Antibody variants against an HTH asnC-type domain-containing protein

Our target is an HTH asnC-type domain-containing protein: MAERIKRLQESGVIEAYTVRINPAALGMKLSAWLRIRPVPGQLAVVAEIIRDLPEIAQCDRVTGEDCFIALAHVGSVAELERVIDRIIPFAMTNTAIIQSSPVVARSPLAAVKHRA

We start from this antibody Fv, with its heavy chain (HC) and light chain (LC) each numbered sequentially: VH: QVHLEESGGGLVKPGGSLRLSCVASGFTFSDYDMSWIRQAPGKGLEWLSYISKDGRTISNADSMKGRFTISRDNARSSLYLQVHSLRVEDTAVYYCARGPSTGPTDPFAYSHWGQGTLVTVSS VL: QSALTQPPSASGTPGQRVTISCSGSSSSARIILAHWYQQLPGTAPKLLIYINDQRPSGVPDRFSGSRSGTSASLAISGLRSEDEADYYCAALNIRSWQAVFGTGTKVTVL

A model of the two together, with the target as the first chain:
């Protein structure tokens, strides 16, 4: 009911309403994870470049080897190469093509029972 | 000593064509991306075109598409700009410019420029 | 395609600090990576600052660059008479792989 949904929004449990888009339906039949390690001193510049690339659907800065991990959706290997070519003047990259996704993005609520 | 020398400018009538050349010396030309920039008399700098060191990637200003063709000959250490359908507003000094050294950096940070060649488009 | 906006002029007396702004005027001219060029009268431009704040060898440290939000800035501290020149910013559009220059600023030393 709408009243119950409002309470979840007001408490901050629900951050937003959105849709999940199938990239393949948009002609984006190739997906890849990119590990991006900026050249020393260029972390902020690389982050800004990534923000400007619409093919990047998600990007997180992760611990360890001081890198970003980014998710790209593209229509071809040539498009993927172009995305990488925008980044490699400023960073080393490693590309992993996604073969399949045993788990797609889902609600963290499924894990709440096991923690409590 | 890094040197870039443009040539091929001159007086042409509207609708005419020119081929501008830039001869490089003092460095390994094939290791560097190249660009053309122009400056109309009393005006600012205008970026025109870019070509990668292997010639496989080309980028042009939107206003120049279809009239300007950049190319390079690495064996002759030469950069070219073929200009068609010239207009009076194309009157300018045309510069070739070299990107920075090899390695991770912005290829549009022009560390070396030629002296320029003047193109005058007038009836 | 829109040139980046700069003030047409700036002035100072010797020893002063002069700053020059550079901003995009539309969504097509976003500044992520800024470069700065000095052009003395009758000469080709010279690279002064690249990638927002990097100085090439031979450029004095009284020239400095910065970027904040959608704009870039060049600062000249300890202004000298030989600094009287035209100054241009430039930016790279990452998505299109196209460069754009600013409108230029004439610096006058009083």
């Amino acid at each position: 009911m709408a009243e119950r949904i409002k309470r979840l929004q007001e408490s901050g449990v629900i951050e937003a309403y959105t849709v999940r888009i199938n990239p393949a339906a948009l002609g984006m039949k190739l997906s890849a994870w990119l590990r991006i390690r900026p050249v020393p001193g260029q972390l902020a510049v690389v982050a800004e470049i990534i923000r400007d690339l619409p093919e990047i659907a998600q990007c997180d800065r992760v611990t360890g080897e001081d890198c970003f991990i980014a998710l790209a959706h593209v229509g071809s290997v040539a498009e993927l190469e172009r995305v990488i070519d925008r980044i490699i003047p400023f960073a080393m990259t490693n590309t992993a093509i996604i073969q399949s996704s045993p788990v797609v993005a889902r609600s963290p609520l499924a894990a709440v029972k096991h923690r409590a | 000593q890094v040197h870039l020398e443009e040539s091929g400018g001159g007086l042409v009538k509207p609708g005419g064509s020119l081929r501008l050349s830039c001869v490089a010396s003092g460095f390994t030309f094939s290791d560097y991306d190249m660009s053309w920039i122009r400056q109309a008399p009393g005006k600012g700098l205008e970026w025109l075109s870019y070509i990668s060191k292997d010639g496989r990637t080309i980028s042009n200003a939107d206003s120049m598409k279809g009239r300007f063709t950049i190319s390079r000959d690495n064996a002759r250490s030469s950069l070219y700009l073929q200009v068609h359908s010239l207009r009076v507003e194309d009157t300018a000094v045309y510069y070739c410019a070299r990107g920075p050294s090899t390695g991770p950096t912005d290829p549009f940070a022009y560390s070396h420029w030629g002296q320029g060649t003047l193109v005058t488009v007038s009836s | 395609q829109s040139a980046l906006t700069q003030p047409p002029s700036a002035s100072g007396t010797p020893g002063q600090r002069v700053t020059i702004s550079c901003s995009g005027s539309s969504s097509s001219a976003r500044i992520i990576l800024a470069h700065w060029y000095q052009q003395l009268p009758g000469t080709a431009p010279k690279l002064l600052i690249y990638i927002n704040d990097q100085r090439p060898s031979g450029v004095p440290d009284r020239f400095s660059g910065s970027r904040s939000g959608t704009s870039a800035s060049l600062a000249i501290s300890g202004l000298r008479s030989e600094d009287e020149a035209d100054y241009y910013c430039a930016a790279l559009n990452i998505r299109s792989w196209q460069a754009v220059f600013g409108t230029g600023t004439k610096v006058t030393v009083l």

All the structures and binding changes here are computed predictions rather than measurements.

What the variant with LC I51F and LC W97D does to predicted binding, relative to the start, is reduce it. Beforehand, LC Ile51 just grazes the target's Gln42, Val45 and Phe90, while LC Trp97 lies against target Arg86. The variant cannot be placed reliably on the target. Losing a broad ring beside that arginine may hurt, but we cannot separate the two mutations.

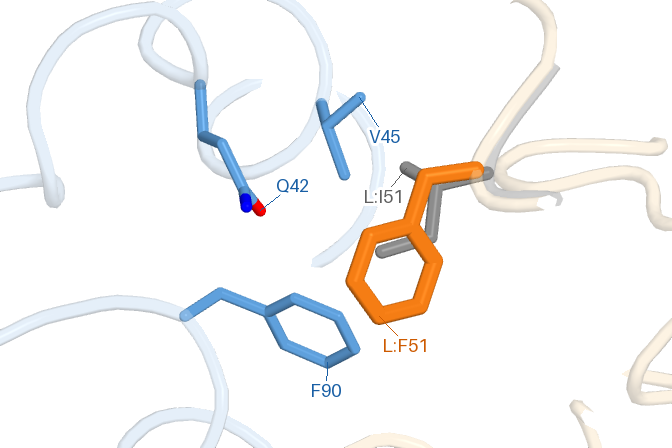
LC I51F is laid onto the earlier pose near target Gln42, Val45 and Phe90, with the old side chain gray, the new one orange and target residues blue. Each close-up shows one of several predicted models, with close polar atoms joined by dashes; the discussion ignores those that don't recur across predictions.

Next we evaluate HC S52R with LC L33V, and the result is a much tighter predicted binder than the start. HC Ser52, in CDR-H2, has no steady partner, whereas arginine forms salt bridges with target Glu81 and Asp85. The smaller LC Val33 keeps target Phe90 and lets go of Val45. Elsewhere, HC Arg56 pairs with target Glu81, HC Pro107 meets Pro89 and LC Ile51 settles against Gln42. Charge pairing probably helps, though either mutation could contribute. We carry both forward in the current lead.

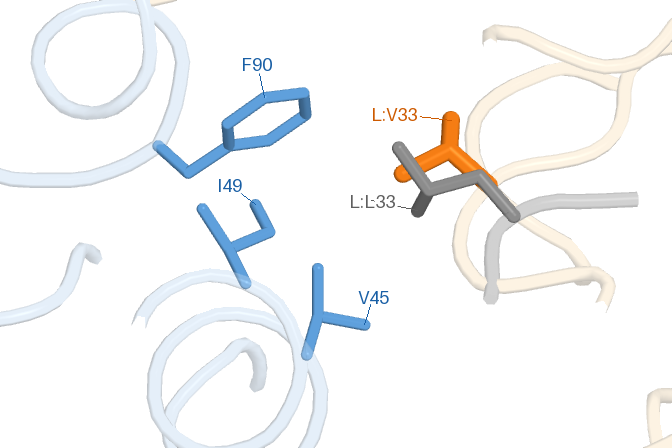
LC L33V is shown with target Val45, Ile49 and Phe90.

With LC I94Q, the predicted interaction suffers badly. LC Ile94, in CDR-L3, rests against target Ile49, Leu53 and Arg86, and its backbone hydrogen-bonds to that arginine. Glutamine keeps only Ile49, and neighboring LC Arg95 loses target Pro54. A polar amide seems a poor substitute on this largely hydrophobic patch.

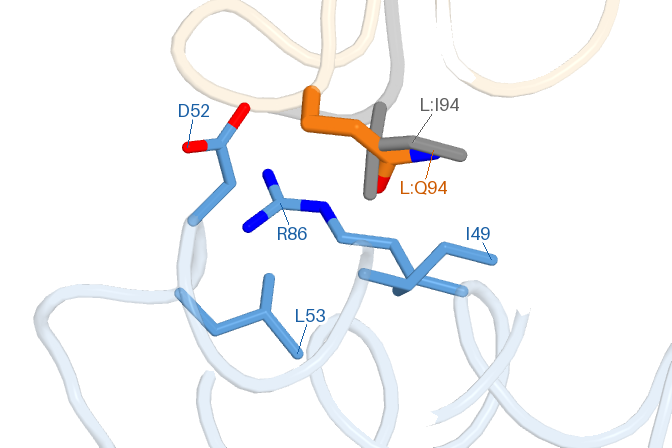
LC I94Q is shown with target Ile49, Asp52, Leu53 and Arg86.

What LC I32Y with LC V33L does to predicted binding is reduce it sharply. In the current lead's CDR-L1, Ile32 lies along the target helix at Glu48, Ile49 and Asp52, and Val33 touches target Phe90. Enlarging both may crowd the loop, but the variant gives no trustworthy structure to check.

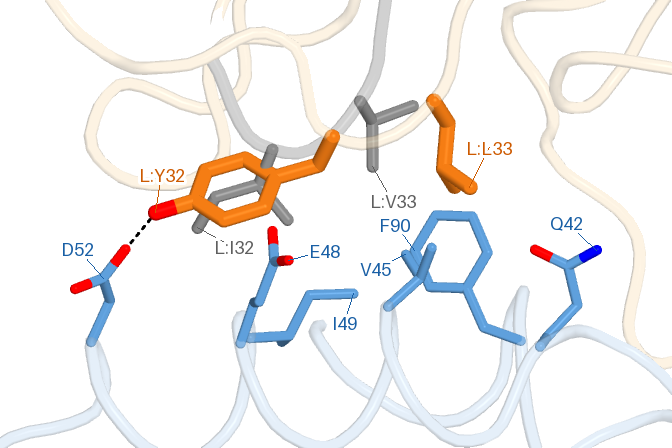
LC I32Y and LC V33L appear with target Glu48, Ile49, Asp52 and Phe90.

Now HC R52H with LC I51H is under evaluation, and it gives a looser predicted binder than the current lead. HC His52 only brushes target Asp85, and the arginine's salt bridges are gone. LC His51 keeps target Phe90 but loses Gln42. Histidine is shorter than arginine and mostly uncharged, so it plausibly suits the acidic patch less well, although the LC mutation may share the blame.

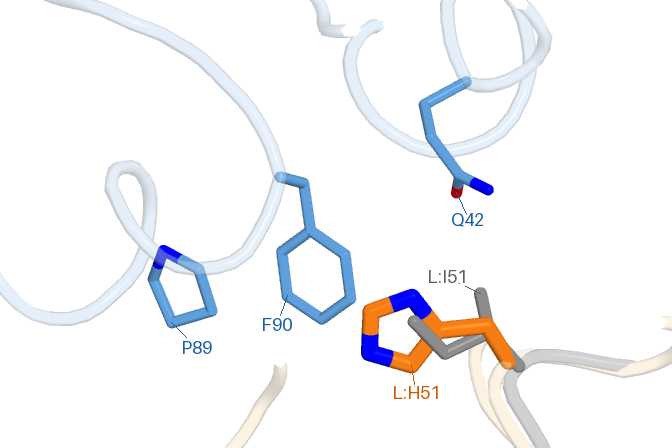
LC I51H is shown with target Gln42, Pro89 and Phe90.

The modelled interaction suffers greatly when we combine LC I32L and LC W97F. The first moves the branch of the side chain lying on target Glu48, Ile49 and Asp52, and the second shrinks the ring against target Arg86. No dependable binding arrangement emerges. Both swaps preserve chemical character, which suggests that shape matters at one or both sites.

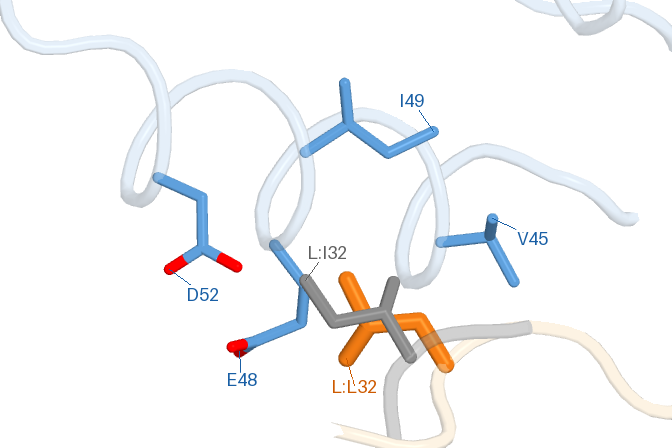
LC I32L appears beside target Val45, Glu48, Ile49 and Asp52.

What HC P107Y with LC R95W does is cut predicted binding far below the current lead's. HC Pro107 normally sits against target Pro89, and LC Arg95 against target Pro54. Large aromatics might not fit beside these loop residues, but the variant's placement is too uncertain to tell us.

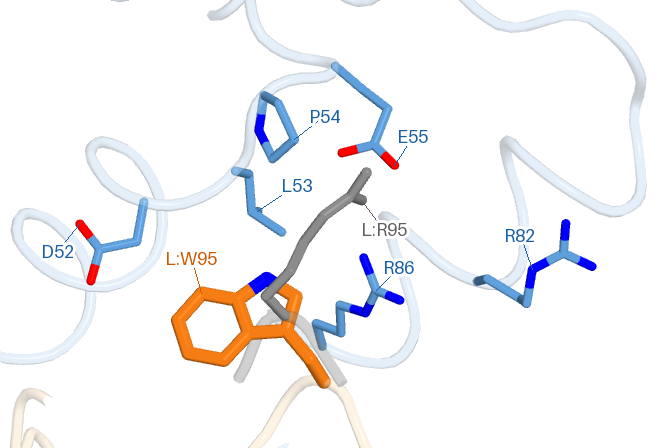
LC R95W is shown with target Asp52, Leu53, Pro54 and Arg86.

We turn to HC R56H with LC W97M, and get a much looser predicted binder. HC His56 gives up the salt bridge to target Glu81, while LC Met97 still touches target Arg86. LC Arg95 gains a salt bridge to target Asp52, but LC Ile32, Ile94 and Arg95 lose their packing on target Ile49, Leu53 and Pro54, respectively. The cost may come from both the missing Glu81 pairing and the looser fit.

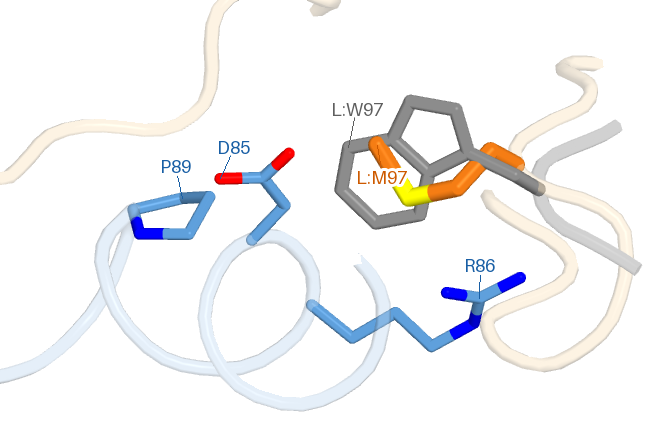
LC W97M appears with target Asp85, Arg86 and Pro89.

For LC V33L with LC I51S, the predicted interaction suffers. LC Leu33 reaches target Val45 as well as Phe90, but the small, polar LC Ser51 leaves Gln42 and Phe90. Despite some new contacts elsewhere, HC Thr105, Asp106 and Pro107 come away from the target's Pro89 and Phe90. These LC positions may therefore help determine how CDR-H3 sits.

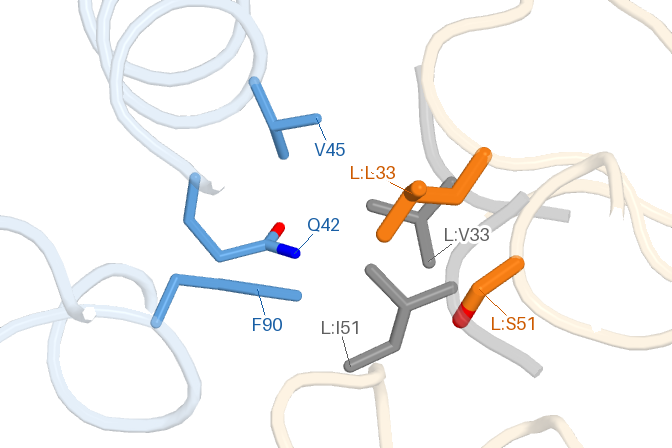
LC V33L and LC I51S are shown with target Gln42, Val45 and Phe90.

What HC T105R with LC A34V does to predicted binding is improve it. HC Arg105 keeps the threonine's backbone-to-backbone hydrogen bond with target Pro89, and LC position 34 has no steady target contact before or after, so direct contacts do not explain the gain. The effect may be indirect: LC Arg95 adds a salt bridge to target Asp52 and a backbone hydrogen bond to Arg86, and HC Pro104 takes over target Gln42 from LC Ile51. Both mutations join the current lead.

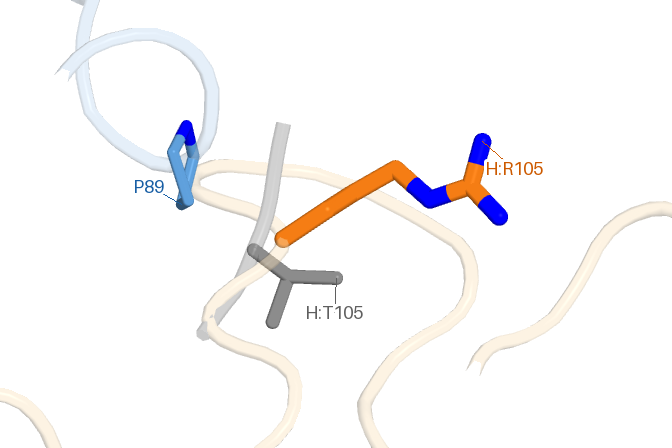
HC T105R is shown beside target Pro89.

Here it is LC V33Y that we evaluate, and the result is a far looser predicted binder than the current lead. The valine rests on target Phe90, and with tyrosine the complex has no reliable arrangement. Since this mutation stands alone, we can reasonably infer that the site lacks room for a large ring.

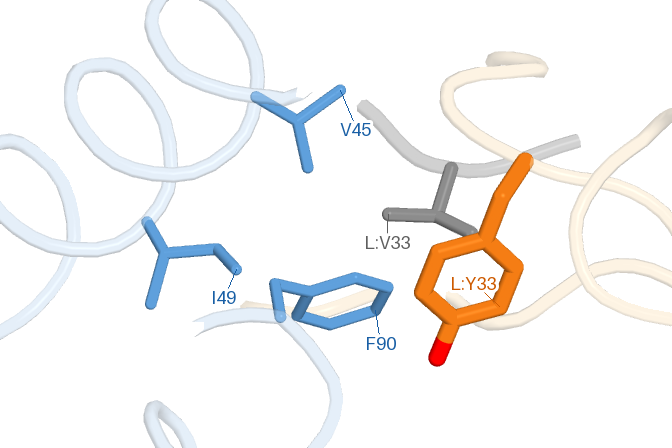
LC V33Y appears with target Val45, Ile49 and Phe90.

The computed interaction suffers heavily with HC P104R and LC I51S. HC Pro104 fits against target Val39 and Gln42, whereas arginine only skims Ile88 and Pro89. LC Ile51, by now against target Val45 and Phe90, becomes a serine that hardly reaches Gln42. Each mutation removes nonpolar packing, and either could account for the drop.

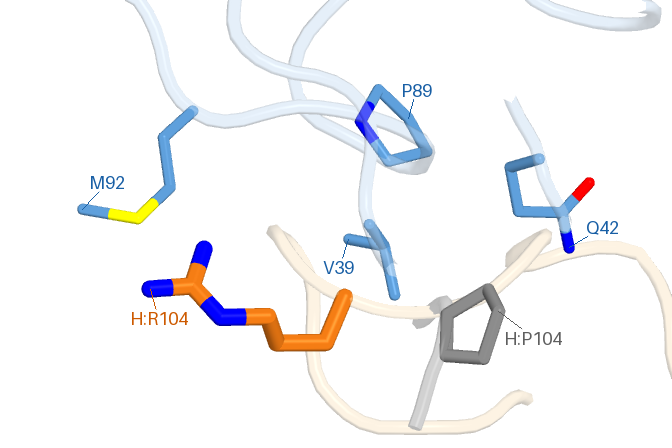
HC P104R is shown with target Val39, Gln42, Pro89 and Met92.

What LC I32T does to predicted binding is weaken it severely. Threonine branches like isoleucine, but it is smaller and polar. We get no convincing placement for this variant, so it is an inference that the target helix at Glu48, Ile49 and Asp52 needs isoleucine's fuller hydrocarbon surface.

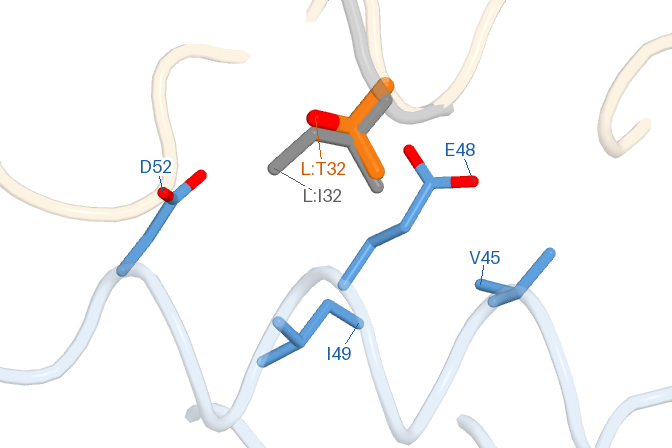
LC I32T appears beside target Val45, Glu48, Ile49 and Asp52.

Evaluating LC I32P with LC R95K, we find a much looser predicted binder. LC Pro32 keeps target Glu48 but loses Ile49 and Asp52. LC Lys95 still touches target Asp52 and keeps its backbone bond to Arg86, yet lacks arginine's salt bridge and hydrogen bond to Asp52. LC Arg30 also makes new contacts, but these bring it near the like charge of target Arg51. Any of these changes could contribute.

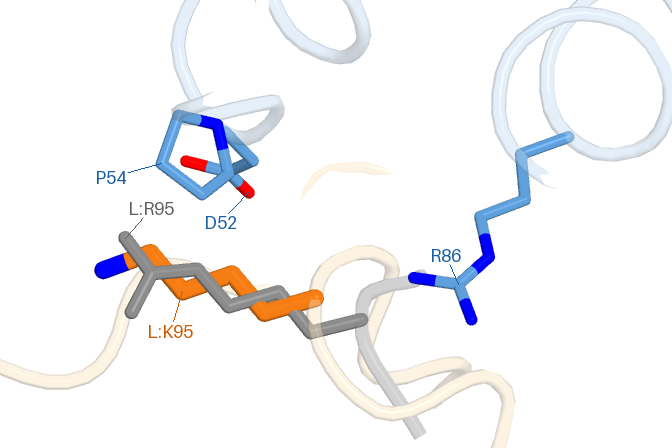
LC R95K is shown with target Asp52, Pro54 and Arg86.

With HC G103P, the predicted interaction benefits. The glycine makes no lasting target contact, while proline lays its ring against target Val39. Proline also restricts the backbone, so it may steady CDR-H3 as well as add hydrophobic contact. We keep this mutation in the current lead.

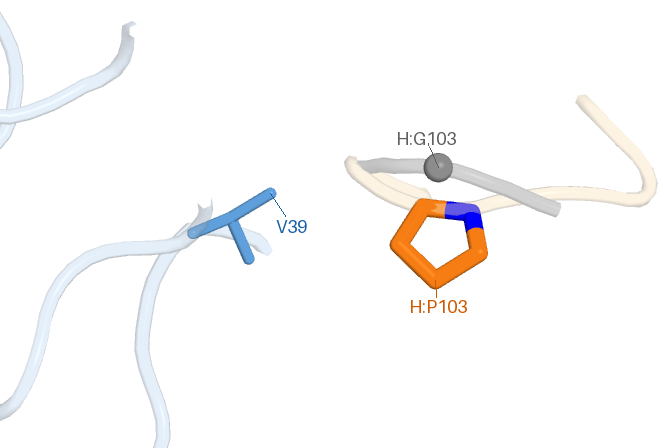
HC G103P is shown beside target Val39.

What LC I94N does to predicted binding is reduce it. Asparagine hydrogen-bonds to target Asp52 and Arg86 and still touches Leu53, but gives up isoleucine's contact with Ile49. Nearby LC residues gain contacts, while HC Pro103, Pro104 and Arg105 lose theirs with target Val39, Gln42 and Pro89, respectively. The polar bonding apparently does not repay those losses.

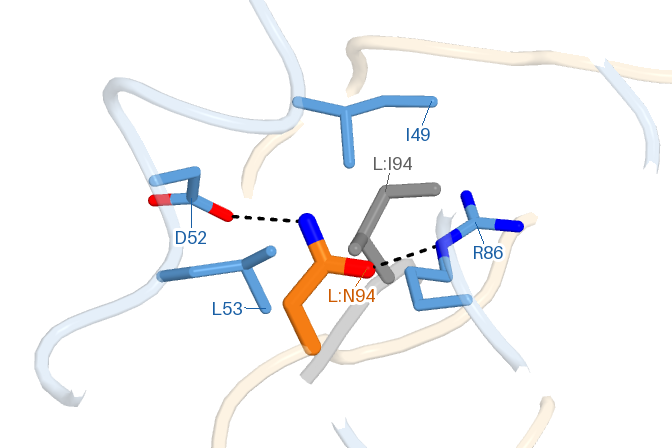
LC I94N appears with target Ile49, Asp52, Leu53 and Arg86.

The best design overall thus carries HC S52R, G103P and T105R with LC L33V and A34V. It has a confidently modelled interface and is predicted to bind far better than the start.

Here is its sequence: VH: QVHLEESGGGLVKPGGSLRLSCVASGFTFSDYDMSWIRQAPGKGLEWLSYIRKDGRTISNADSMKGRFTISRDNARSSLYLQVHSLRVEDTAVYYCARGPSTPPRDPFAYSHWGQGTLVTVSS VL: QSALTQPPSASGTPGQRVTISCSGSSSSARIIVVHWYQQLPGTAPKLLIYINDQRPSGVPDRFSGSRSGTSASLAISGLRSEDEADYYCAALNIRSWQAVFGTGTKVTVL

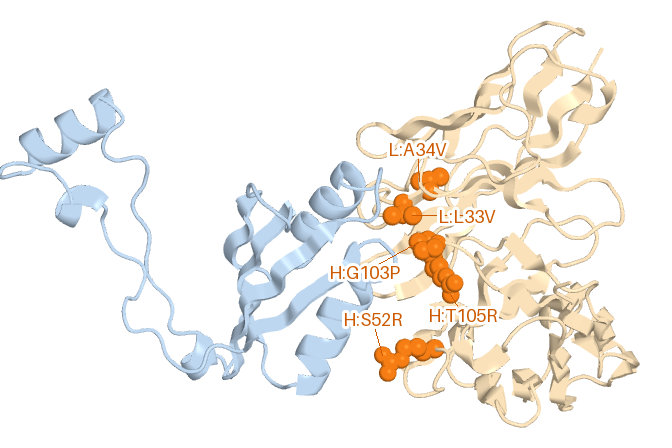
The whole final complex shows the target in pale blue, the binder in pale orange and the side chains that differ from the start as orange spheres.

So what does this target want from a binder? On the HC side, the predictions favor arginines at 52 and 56, facing the target's acidic Glu81 and Asp85. They favor prolines at 103 and 104 against target Val39, and a CDR-H3 that follows target Pro89 and Phe90 using the backbone of 105, Asp106 and Pro107. Of these, only HC Pro103 is tested alone, and the gain with HC Arg105 comes together with LC Val34.

On the LC side, they favor isoleucine at 32 along target Glu48 and Asp52, at 94 against Ile49, Leu53 and Arg86, and at 51 against Val45 and Phe90. They also prefer a compact valine at 33, arginine at 95 for target Asp52, and tryptophan at 97 against target Arg86 and Pro89. LC Arg67, never varied, pairs with target Glu48.

The clearest things to avoid are polar replacements for LC Ile32 or Ile94 and a bulky ring at LC position 33. Paired mutations also caution against trading the HC arginines at 52 and 56 for histidine, or LC Ile51 for serine. Overall, the predictions favor closely fitted hydrophobic side chains, with arginines placed where they can reach the target's acids.